# Building a minibinder around a glutamate on the B5 domain

A glutamate sits at the center of this binding site, with acidic neighbors on one side and a leucine and a tyrosine nearby. It belongs to the target, the B5 domain of the phenylalanine–tRNA ligase beta subunit from Escherichia coli O157:H7.

Target sequence: PKRATITLRRSKLDRLIGHHIADEQVTDILRRLGCEVTEGKDEWQAVAPSWRFDMEIEEDLVEEVARVYGYNNIPD

Starting binder, 89 residues in three helices: NGGDDEEDEEEAQSAILLLNRVKRRIQRATAAPDILAVKDETLAAAQFGPNLIKRLAKAGLLKKNPKLGQAAQEFIQAVKEFLIALANQ

All structures and binding outcomes here were predicted by computer, and none was measured. In each trial, a script made swaps in the parent sequence, meaning the best binder so far.

## The acidic center and its flanks

Trial 1 put tyrosine in place of Leu18, lysine in place of Arg21 and valine in place of Phe48. Predicted binding was far weaker. In the parent sequence, Leu18 lay against the target's Leu16, Val62 and Glu63, while Arg21 formed salt bridges with its Asp54, Asp60, Glu63 and Glu64. Phe48 covered target Ala66, Tyr71 and Ile74. The variant could not be placed reliably, so its new contacts were unknown.

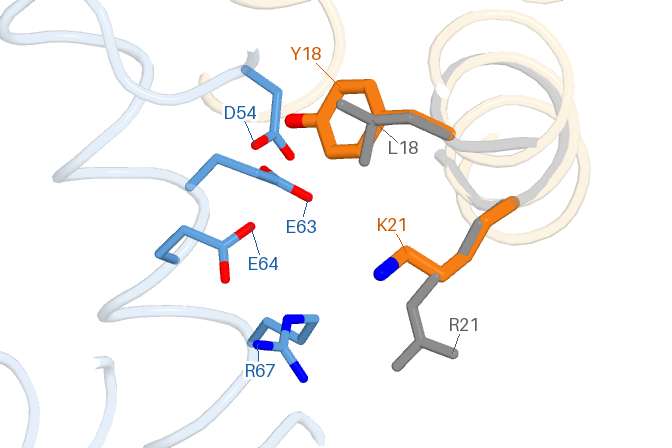
Lysine in place of Arg21 and tyrosine in place of Leu18 near target Asp54, Glu63, Glu64 and Arg67, with the old binder overlaid on the new pose, old side chains gray, new ones orange and target residues blue. These views use one predicted model apiece and draw its polar contacts as dashes; the discussion ignores those that don't recur across predictions.

Trial 2, with asparagine in place of Val22 and histidine in place of Lys54, was strongly disfavored by the calculation. Asn22 hydrogen-bonded to target Glu63, which valine had simply rested against, and His54 reached the backbone of target Asp76. Meanwhile, binder Leu18 lost target Leu16. The new polar contacts may have been poor compensation for lost nonpolar packing.

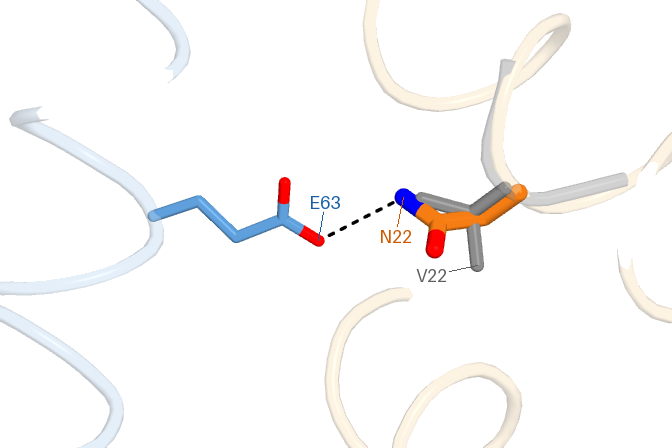
Asparagine in place of Val22, overlaid beside target Glu63.

Trial 3 combined lysine in place of Ser14, tyrosine in place of Arg25 and tryptophan in place of Ala44. The set was predicted to weaken binding greatly. Ser14 had hydrogen-bonded to target Lys12 and Glu59, Arg25 had paired with target Glu63 and Glu64, and Ala44 had touched target Tyr71. Crowding and lost charge pairing were plausible causes, but no trustworthy complex emerged.

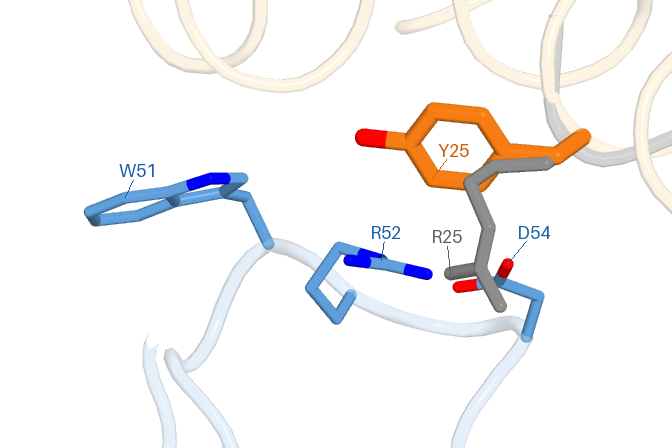
Tyrosine in place of Arg25, overlaid near target Trp51, Arg52 and Asp54.

In trial 4, the binder took tyrosine in place of Arg21, lysine in place of Val22 and phenylalanine in place of Ala45. These swaps were expected to reduce affinity sharply. They removed the arginine serving the acidic cluster and enlarged small residues that had fitted against target Glu63 and Tyr71. The binder's position was again too uncertain to interpret.

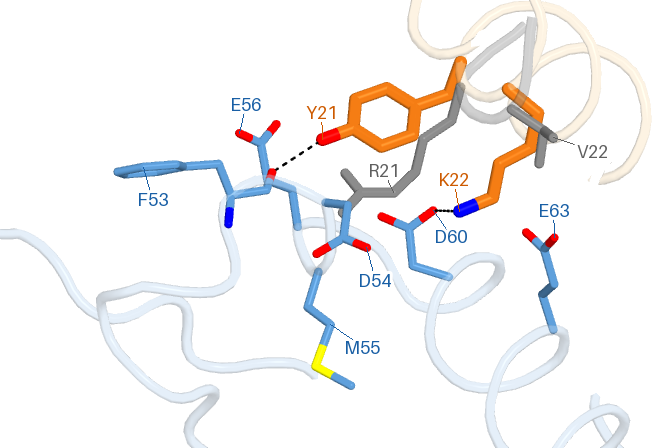
Tyrosine in place of Arg21 and lysine in place of Val22, overlaid near target Asp54, Glu56, Asp60 and Glu63.

Trial 5 used leucine in place of both Ala44 and Gln47, plus tyrosine in place of Arg55. The calculation heavily disfavored it. Ala44 had met target Tyr71, and Gln47 had only grazed target Asn72. Arg55 had hydrogen-bonded to the backbone of target Leu16 and Ile17, a job suited to arginine's several donor groups. Without a dependable new structure, the cause remained open.

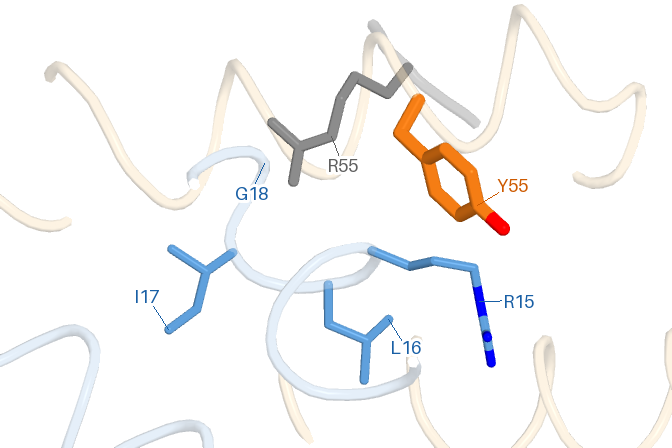
Tyrosine in place of Arg55 beside target Arg15, Leu16, Ile17 and Gly18.

Trial 6 introduced lysine in place of Arg25, isoleucine in place of Phe48 and glycine in place of Asn51. Predicted binding was much weaker. Lys25 kept the salt bridges to target Glu63 and Glu64 and added Asp54. However, Ile48 retained only target Ala66, losing Tyr71 and Ile74, and Gly51 gave up target Asp76. Thinner packing along the binder's second helix was a likely contributor.

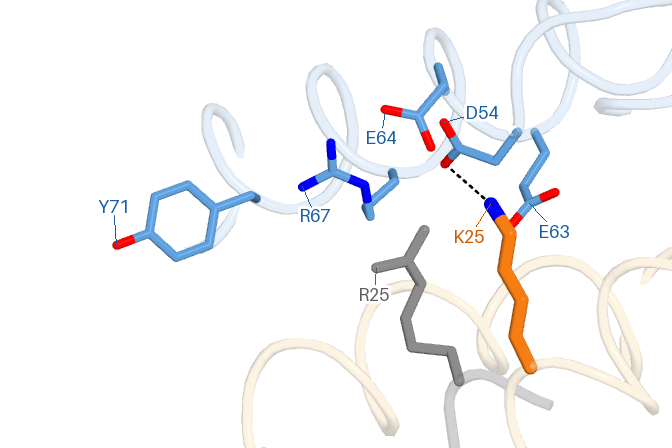
Lysine in place of Arg25 among target Asp54, Glu63, Glu64, Arg67 and Tyr71.

Trial 7 paired aspartate in place of Ser14 with arginine in place of Asn51, and was predicted to weaken binding substantially. Both made new salt bridges, Asp14 with target Lys12 and Arg51 with target Asp76. Yet Asp14 also put a negative charge beside target Glu59, formerly a hydrogen-bond partner of the serine, and binder Glu10 lost its bridge to Lys12. Those costs may have outweighed the gains.

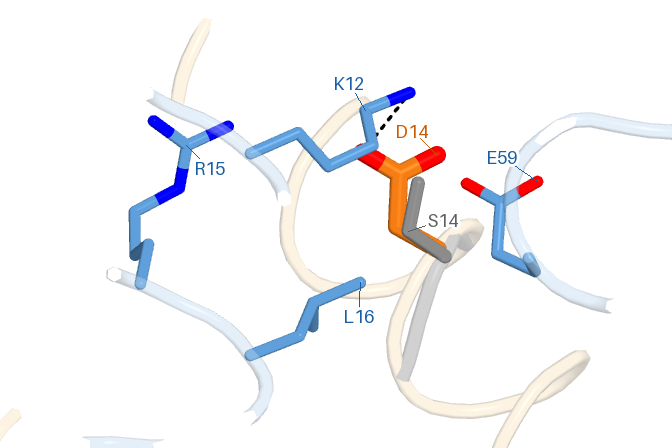
Aspartate in place of Ser14 near target Lys12, Arg15, Leu16 and Glu59.

Trial 8 brought aspartate in place of Gly2, leucine in place of Val22 and phenylalanine in place of Ala44. It was strongly disfavored by the calculation. Asp2 made no lasting contact, and Leu22 still touched target Glu63. Phe44 met target Ala66 and Arg67 instead of Tyr71, while binder Leu18 lost target Leu16 and Val62. The added bulk may have shifted the binder's seating.

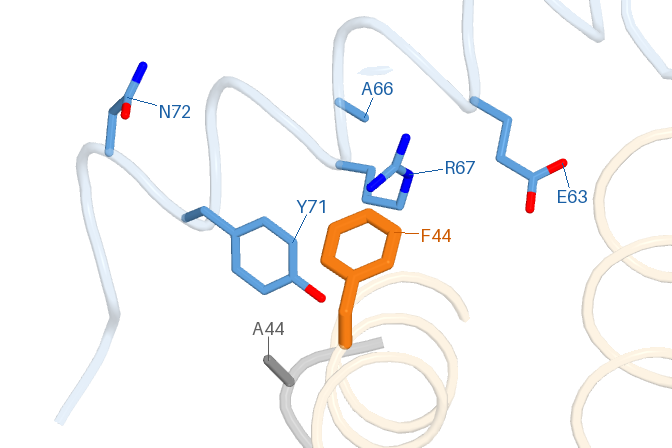
Phenylalanine in place of Ala44 near target Ala66, Arg67 and Tyr71.

Trial 9 tested glutamate in place of Arg21 and tyrosine in place of Arg25. The pair was expected to reduce affinity. Both arginines' salt bridges disappeared, and Glu21 sat near the like charges of target Asp60 and Glu63. Tyr25 settled against target Arg67 and Tyr71, which perhaps softened the penalty, though the contacts did not clearly explain why it was milder than in earlier trials.

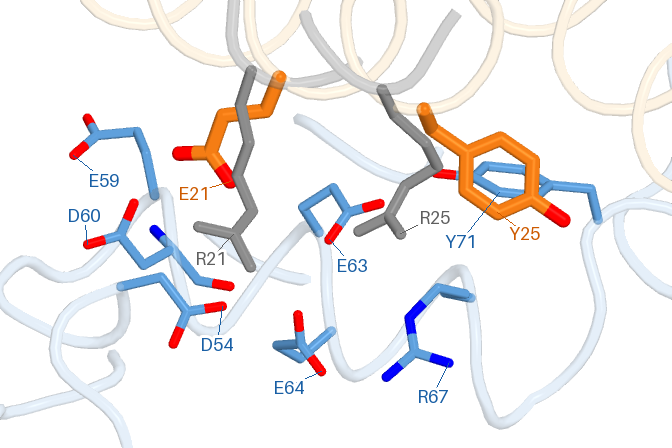
Glutamate in place of Arg21 and tyrosine in place of Arg25, with target Asp60, Glu63, Glu64, Arg67 and Tyr71.

## The rim and the surfaces beyond it

Trial 10 placed glutamine in place of Ala44, glutamate in place of Lys58 and alanine in place of Gly69. Predicted binding was essentially unchanged. Gln44 kept target Tyr71 and added Asn72, suggesting room for a flexible polar side chain, while the other two stayed off the interface. The starting design remained the parent sequence.

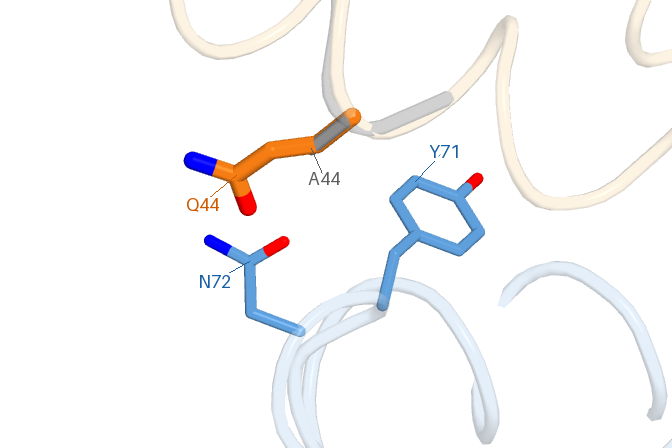
Glutamine in place of Ala44 beside target Tyr71 and Asn72.

Trial 11 gave the binder leucine in place of both Glu11 and Lys23, and lysine in place of Ala71. These swaps were predicted to strengthen binding, and all entered the parent sequence. Glu11 had formed a salt bridge with target Arg15, whereas Leu11 nestled against both Arg15 and Leu16. Exposed salt bridges often contribute little, so covering nonpolar surface may have been the better trade. The other swaps made no stable target contact, but their effects were not tested separately.

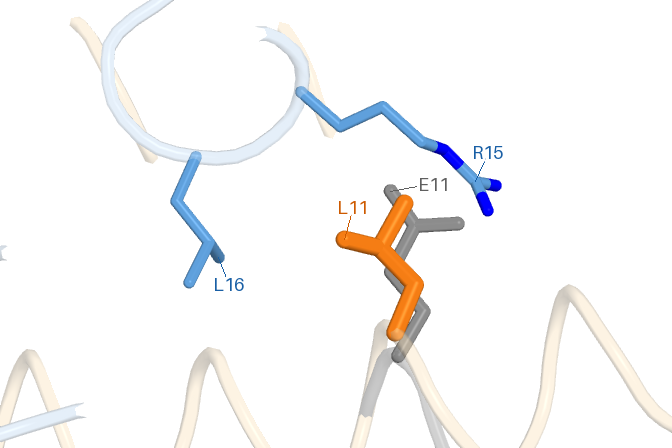
Leucine in place of Glu11 beside target Arg15 and Leu16.

Trial 12, with lysine in place of both Gln47 and Gln73, was slightly favored by the calculation and carried forward. Lys47 only brushed target Asn72, as glutamine had, and Lys73 lay off the interface. Extra positive charge might have suited this acidic target, but no change in contacts accounted for the gain.

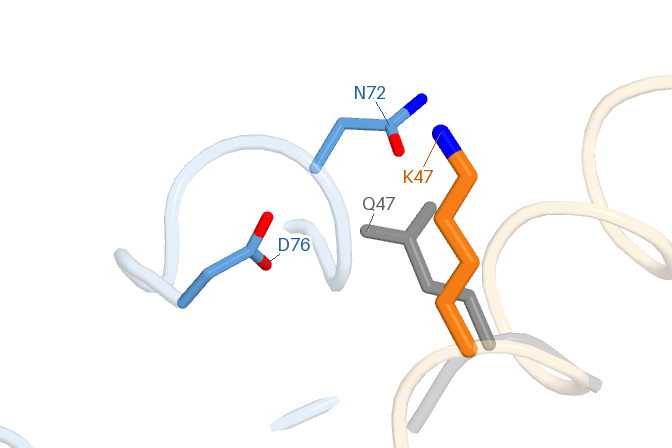
Lysine in place of Gln47 near target Asn72 and Asp76.

Trial 13 tried glutamate in place of Lys67, lysine in place of Leu83 and asparagine in place of Gln89. Predicted binding stayed about level, and the swaps were dropped. None of these positions engaged the target before or after. Elsewhere, binder Ala44 lost target Tyr71 and binder Phe48 lost target Ile74, with no evident cost.

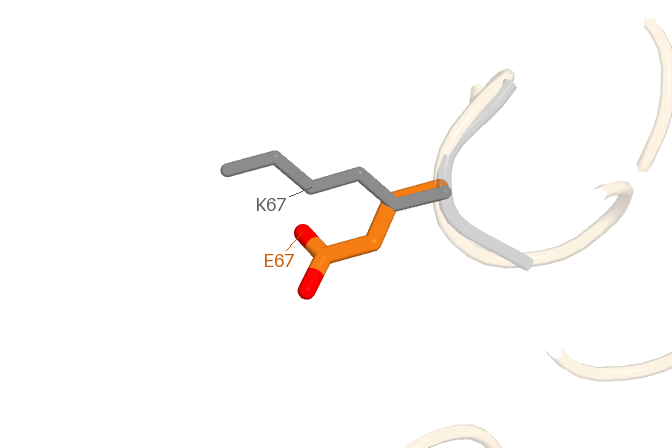
Glutamate in place of Lys67, with no target residue near enough to draw.

Trial 14 put serine in place of Ala12, leucine in place of Pro50 and glutamine in place of Asn88. The combination was expected to enhance affinity and was kept. None of these residues, old or new, held a target contact, and binder Leu52 lost touch with target Leu16, so the contacts offered no explanation. Removing a proline may have steadied the second helix, though that swap was never isolated.

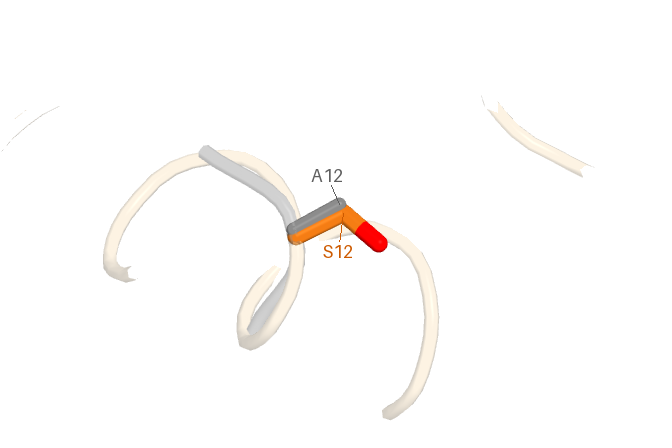
Serine in place of Ala12, with no target residue near enough to draw.

## The whole interface

The best design came from trial 14 and also carried the swaps of trials 11 and 12. Its predicted binding was far stronger than the starting binder's. In its confidently modelled interface, binder Lys47 formed a salt bridge with target Asp76, and binder Asn51 hydrogen-bonded to the same residue.

Final binder sequence: NGGDDEEDEELSQSAILLLNRVLRRIQRATAAPDILAVKDETLAAAKFGLNLIKRLAKAGLLKKNPKLGQKAKEFIQAVKEFLIALAQQ

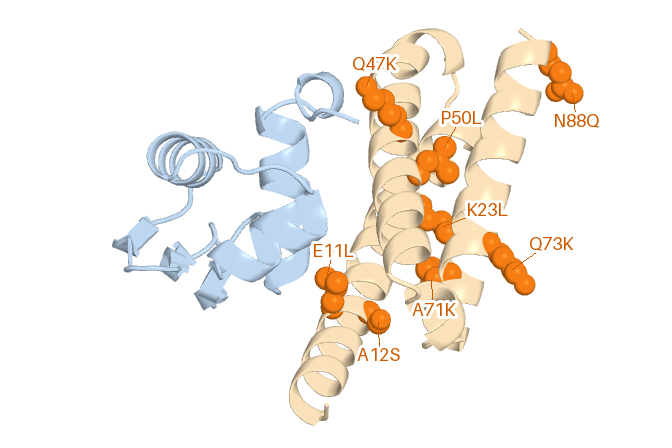
The final complex, with the target pale blue, the binder pale orange and side chains that differ from the start as orange spheres.

The predictions favored a binder with arginines at positions 21 and 25, facing the acidic cluster around target Glu63. Beside them, they favored binder Leu11 and Leu18 over target Leu16, a small neutral Ser14 between target Lys12 and Glu59, and Glu10 paired with target Arg9 and Lys12. On the binder's second helix, the preferred design kept aromatic Phe48 against target Tyr71 and Arg55 on the target backbone.

Because swaps always came in groups, advice on any single position is an inference. With that caution, the predictions favored keeping binder positions 22 and 45 compact, and avoiding large hydrophobic residues at 44, smaller side chains at 48, and negative charge at 14 or 21.